Nanobody mutations against a DUF222 domain-containing protein

The site on this DUF222 domain-containing protein, from an Actinomycetes bacterium, is a mostly helical surface where leucines and alanines lie among acidic and basic side chains. A nanobody has to cover nonpolar surface here without stranding the neighboring charges away from water. All structures and binding effects described below are computed predictions rather than experimental findings.

Target sequence: MRFASSRSSRSRLVDLVAALDEDDAPAAATWRLVSEAAAKLGLPRPSYPHVRRLVIAERHRRRLRRARNEILEEAASTLAAGRVPGFDYTLGRLLDAEAALAAEEAGVSETQGALRG

Starting nanobody, numbered sequentially along the chain: QVQLVESGGGLVQAGGSLRLSCAASGSILKRKLIGWYRQAPGKQRELVAAIYGEVSTSYADSVKGRFTLSRDNAKNTVYLQMNSLKPEDTAVYYCNVWETEDYWGQGTQVTVSS

Here is the predicted structure of the unmutated complex.
């Protein structure tokens, strides 16, 4: 039963949400787009609660990536101005951001090592 | 408005290979469902392969293991590598991009002779 593989269908739904979700749209709008894409691909129609959970996770990953990128941009701007960033502070913030991203990608949404934010 | 330019179609012997390309205007390939459809004479247009997100792909059962879809985001181009071609693969192949509406290329003819 190739089509009904729940693992395959779930992985593709995560990627559909990542591809179709917009930060400023309601999760219901993403659910409608993902449902239409799933039908086109021959995948089962996803439930709204499932898609909403994936939207929340996707937007959290986006926030973490933005936070990491802001740290990198700050460091690059400081260097371009001929200054040295606070090295151990900047490195610590980057390491925390990368650890949070790694935990999120492993499917573990832990709050214990909360990003300095 | 999206422009899609297909290339790579042609005539090939059974068992041979072709690589189709679809170049898109702008950077819309990052966030859309992108795919290839085909239409043989007297048949409905059918989905052959689709790509979405970074690496997720879906294939029609009739082409699994023979066709490979890939993308080059820097060039805004999607490729369909078609191996072990059969006469049944003869069709016009269309590139498609979808988010809320469909955008189609003009189509490229693929003909597989016995």
């Amino acid at each position: 039963m190739r089509f009904a593989s729940s693992r395959s269908s779930r992985s593709r739904l995560v990627d559909l949400v990542a591809a179709l979700d917009e930060d400023d749209a309601p999760a219901a709008a993403t659910w409608r787009l993902v449902s239409e894409a799933a039908a086109k691909l021959g995948l089962p129609r996803p439930s709204y609660p499932h898609v909403r959970r994936l939207v929340i996770a996707e937007r959290h990953r986006r926030r973490l990536r933005r936070a990491r990128n802001e740290i990198l941009e700050e460091a690059a701007s400081t260097l371009a101005a001929g200054r040295v960033p606070g090295f151990d502070y900047t490195l610590g913030r980057l390491l925390d951001a990368e650890a949070a991203l790694a935990a999120e990608e492993a499917g573990v949404s832990e709050t214990q090592g909360a990003l300095r934010g | 408005q999206v422009q899609l330019v297909e290339s790579g179609g042609g005539l090939v012997q059974a068992g041979g290979s072709l690589r189709l390309s679809c170049a898109a205007s702008g950077s819309i390939l990052k966030r859309k469902l992108i795919g290839w459809y085909r239409q043989a004479p007297g048949k409905q247009r059918e989905l052959v392969a689709a790509i979405y997100g970074e690496v997720s792909t879906s294939y029609a059962d009739s082409v699994k293991g023979r066709f490979t879809l890939s993308r080059d985001n820097a060039k805004n181009t999607v490729y369909l590598q078609m191996n072990s071609l059969k006469p049944e693969d003869t069709a016009v192949y269309y590139c498609n991009v979808w988010e809320t509406e469909d955008y189609w290329g003009q189509g490229t003819q693929v003909t597989v002779s016995s």

At the start, CDR2 residue Y52 rests against target R12, D15, L16 and L41, while S56 and S58 hydrogen-bond to target D15 and R12, respectively. In CDR3, W98 lies across target L20, L33, E36, A37 and K40, and D102 forms a salt bridge with target K40. In CDR1, binder L33 contacts target K40 and L41, and R31 pairs with target E22. Each round mutates the reference, meaning the best design so far.

Round 1 makes W98→Y in CDR3 and is predicted to boost binding. The smaller ring keeps target L20 and L33 but lets go of E36, A37 and K40. The nanobody shifts, gaining a backbone hydrogen bond between its E54 and target D15, so the benefit may come from the new placement as much as from the ring. This design becomes the reference.

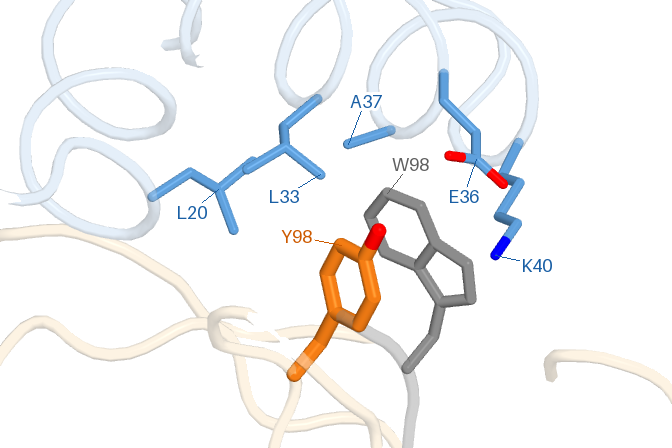
W98→Y with target L20, L33, E36, A37 and K40, showing the old side chain in gray, the new one in orange and target residues in blue. In every panel, a dashed line is a polar contact in that particular model; a bond that most other predictions lack is treated as absent in the text.

In round 2, A50→S in CDR2 is predicted to diminish binding. Either side chain only grazes target L41. Binder S58 regains its hydrogen bond to target R12, but binder E54 and V55 lose their backbone hydrogen bonds with target D15, which may be the greater cost. A50 stays.

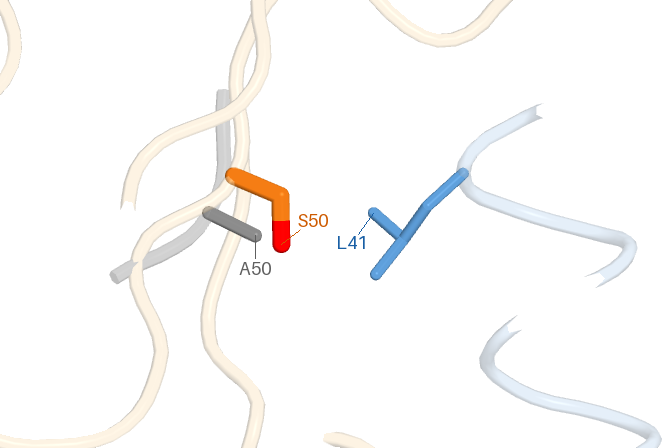
A50→S beside target L41.

Round 3 tries S58→P in CDR2, which is predicted to diminish binding sharply. The serine lightly touches target R12 and L41, and the proline variant has no reliable modelled placement. Proline restricts the backbone and removes its amide hydrogen, so it may distort this strand.

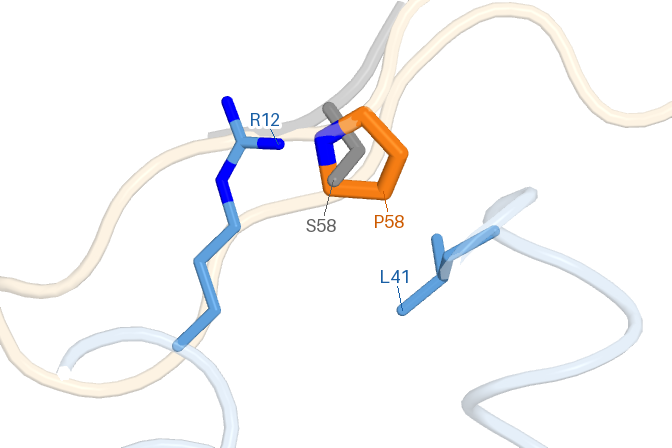
S58→P laid onto the earlier design's pose, with target R12 and L41.

S58→A, in round 4, is predicted to diminish binding. Alanine brushes target F3, A4 and L41, and the backbone bonds from binder E54 and V55 to target D15 again disappear. The serine hydroxyl may help position CDR2 despite its slight contact, and S58 is retained.

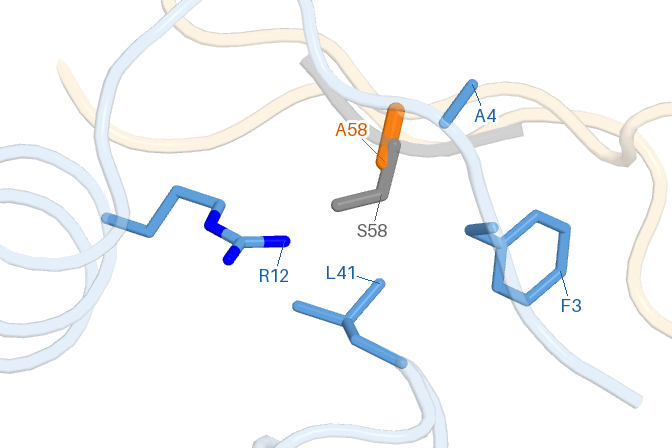
S58→A with target F3, A4, R12 and L41.

Round 5 introduces Y52→D in CDR2 and is predicted to diminish binding greatly. Tyrosine fits against target R12, D15, L16 and L41, whereas the aspartate variant cannot be placed with confidence. Losing the ring and bringing a negative charge near target D15 are both plausible causes.

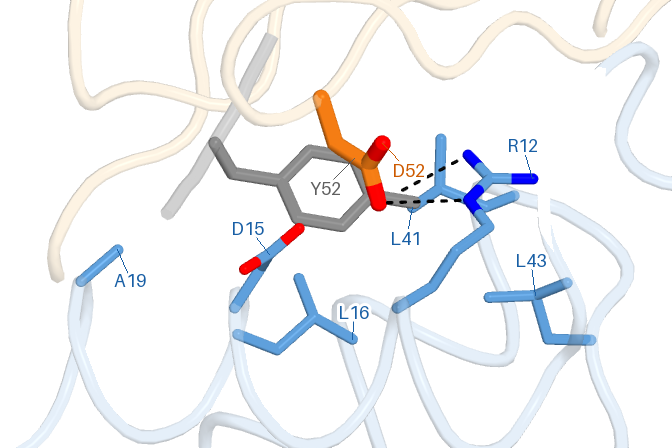
Y52→D among target R12, D15, L16, A19, L41 and L43.

At the same position, round 6 makes Y52→I, which is predicted to diminish binding. Isoleucine reaches the same target residues as tyrosine, but binder E54 loses its backbone bond with target D15. A branched aliphatic group seems only a partial substitute for the flat ring, so Y52 remains.

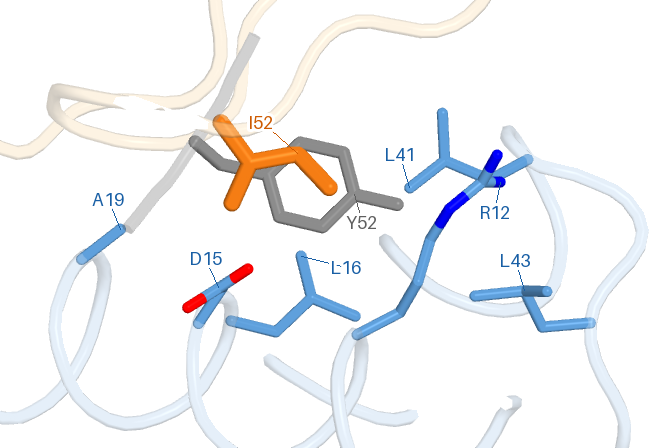
Y52→I among target R12, D15, L16, A19, L41 and L43.

The round 7 mutation, Y98→P, is predicted to diminish binding severely. Tyrosine leans on target L20 and L33, and with proline no convincing complex emerges. Proline probably covers those leucines poorly and may also bend CDR3.

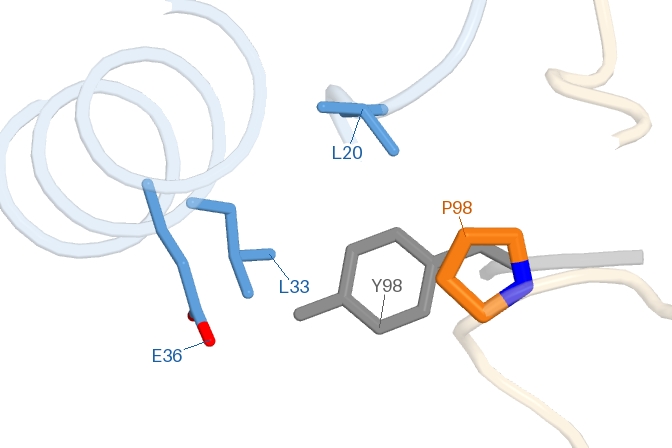
Y98→P laid onto the earlier design's pose, with target L20, L33 and E36.

Round 8 combines G53→D and V55→T in CDR2, and the pair is predicted to diminish binding sharply. In the reference, G53 skims target D15 and A19, and V55 makes a backbone hydrogen bond with D15. The variant's placement is uncertain. An acid so near target D15 could be repelled or crowded, but the effects of the two mutations cannot be separated.

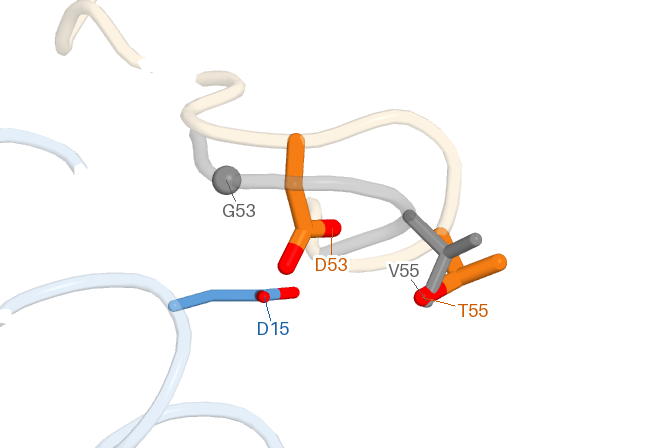
G53→D and V55→T laid onto the earlier design's pose, with target D15.

In round 9, E54→H and S58→W, both in CDR2, are together predicted to diminish binding greatly. Beforehand, E54 has its backbone bond with target D15 and S58 just reaches target R12 and L41. Afterward there is no dependable structure to compare. Tryptophan may be too bulky, although the histidine could also be responsible. The round 1 design is still the reference.

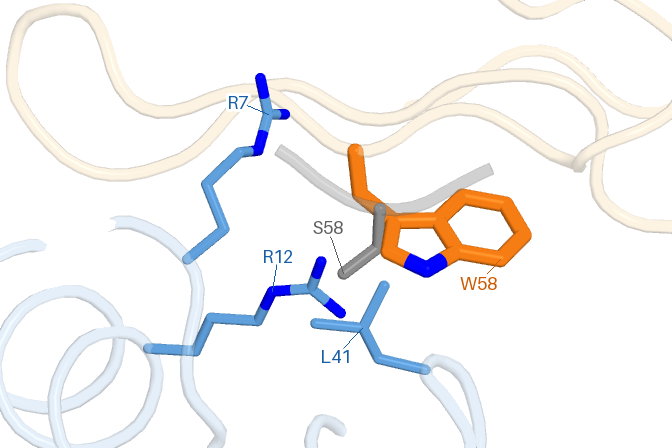
S58→W with target R7, R12 and L41.

Round 10 pairs binder L33→F in CDR1 with Y98→F in CDR3 and is predicted to boost binding. Where the leucine meets target L20, F33 spreads over target L16, A37, K40 and L41. F98 keeps target L20 and L33 and adds E36, A37 and K40. The rings plausibly suit these leucines, the alanine and the hydrocarbon stem of the lysine well enough to offset the loss of the E54 and V55 backbone bonds with target D15. Neither mutation can be credited alone, and both enter the reference.

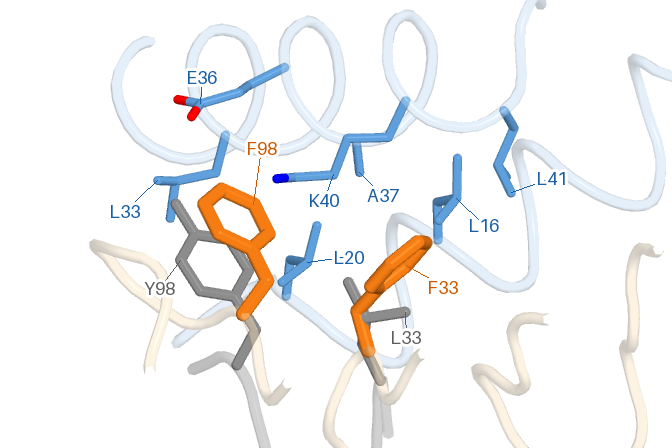
Binder L33→F and Y98→F with target L16, L20, L33, E36, A37, K40 and L41.

S56→M in CDR2, tested in round 11, is predicted to diminish binding. Serine both touches target D15 and hydrogen-bonds to it, while methionine keeps only the touch. The carboxylate likely prefers a small polar partner, and S56 is kept.

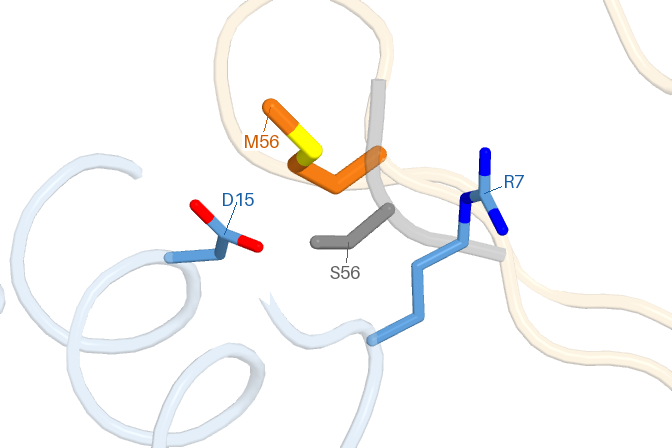
S56→M with target R7 and D15.

Round 12 makes Y52→R, which is predicted to diminish binding severely. The ring's contacts with target R12, D15, L16 and L41 give way to a complex too uncertain to interpret. Arginine could in principle pair with D15, but its charge may sit badly beside R12 and the leucines.

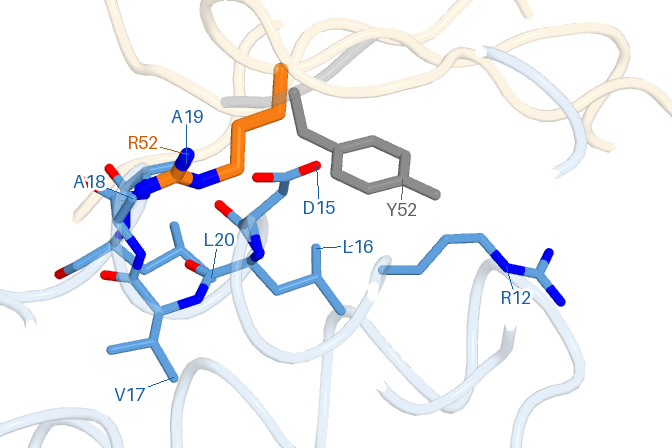
Y52→R laid onto the earlier design's pose, with target R12, D15, L16, V17, A18, A19 and L20.

In round 13, V55→G in CDR2 is predicted to boost binding. Valine grazes target R7 and glycine grazes target D15, so direct contact explains little. Neighboring binder E54, however, recovers its backbone hydrogen bond with D15, suggesting that glycine's flexibility lets the loop settle against the helix. The mutation is carried forward.

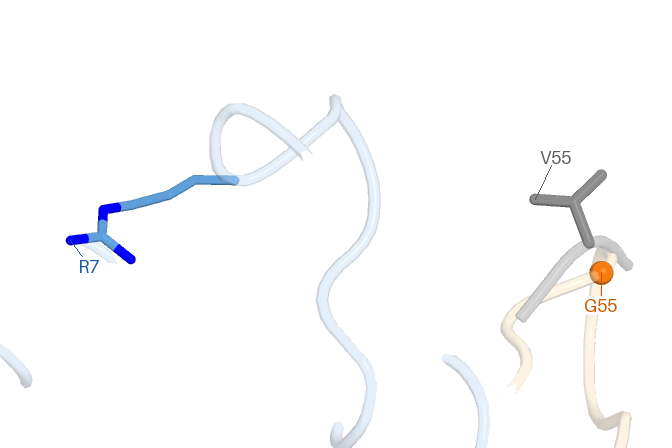
V55→G near target R7.

Round 14 places T100→R in CDR3 and is predicted to leave binding about the same. Both residues make only glancing contact with target L33, as expected of a position at the rim. The reference keeps T100.

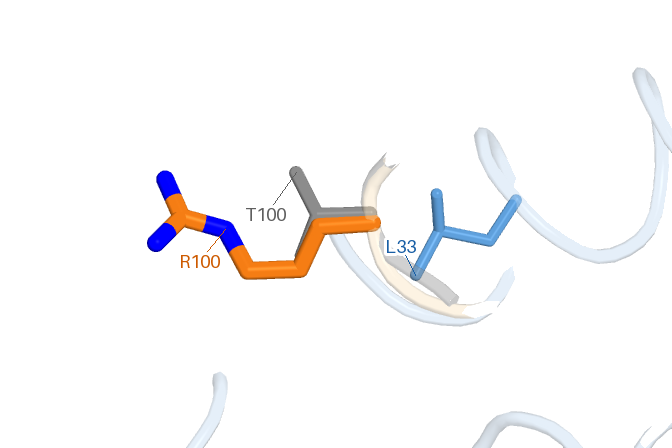
T100→R near target L33.

With R31→K in CDR1, round 15 leaves predicted binding essentially unchanged. Arginine now forms a salt bridge with target E58 while lying near the like charge of target R65. Lysine loses the bridge and stays near R65, which suggests that the bridge contributes little. R31 stays.

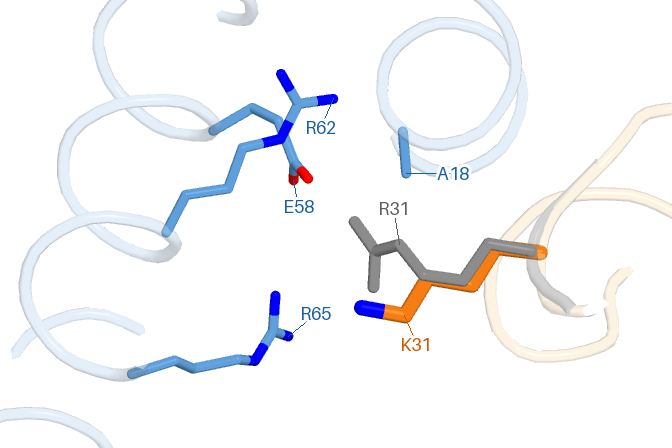
R31→K with target A18, E58, R62 and R65.

Round 16 makes G53→A in CDR2 and is predicted to diminish binding sharply. Glycine lies just within reach of target D15, A18 and A19, and adding a methyl group leaves no trustworthy placement. There may be no room for a side chain, or the turn may need backbone angles that favor glycine. Either reading also fits round 8.

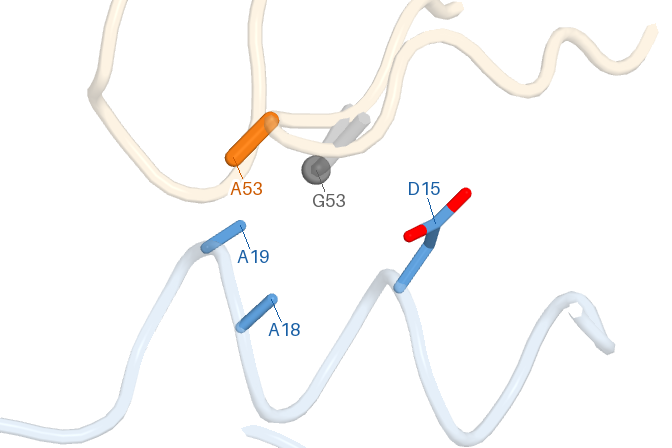
G53→A laid onto the earlier design's pose, with target D15, A18 and A19.

The best design overall comes from round 13. It carries L33→F, V55→G and W98→F, and is predicted to bind far better than the start, with moderate confidence in the modelled interface.

Final nanobody: QVQLVESGGGLVQAGGSLRLSCAASGSILKRKFIGWYRQAPGKQRELVAAIYGEGSTSYADSVKGRFTLSRDNAKNTVYLQMNSLKPEDTAVYYCNVFETEDYWGQGTQVTVSS

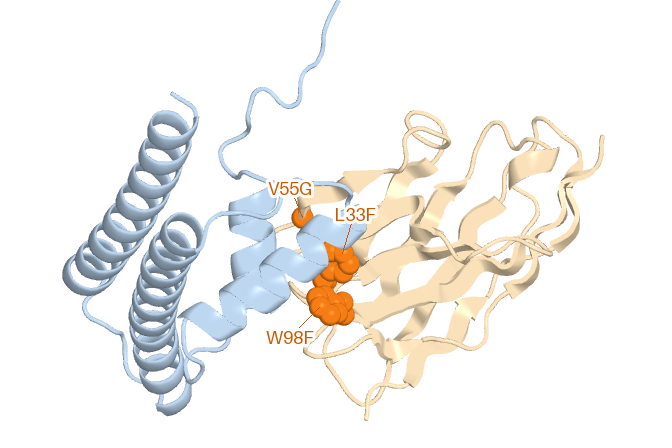
The final complex, with the target in pale blue, the binder in pale orange and side chains that differ from the start as orange spheres.

Against this target, the predictions favor aromatic cover for the nonpolar patch. Binder F33 and F98, tested as a pair, span target L16, L20, L33, A37, K40 and L41, and binder Y52 fares better than isoleucine and much better than aspartate or arginine. Around target D15, they favor a compact CDR2 that offers hydrogen bonds, with glycine at 53 and 55, a backbone bond at 54, serine at 56 and 58, and alanine kept at 50. Binder positions 31 and 100 tolerate the swaps tried. The changes to avoid are charge at 52, a side chain at 53, loss of the hydroxyl at 56 or 58, and proline at 58 or 98.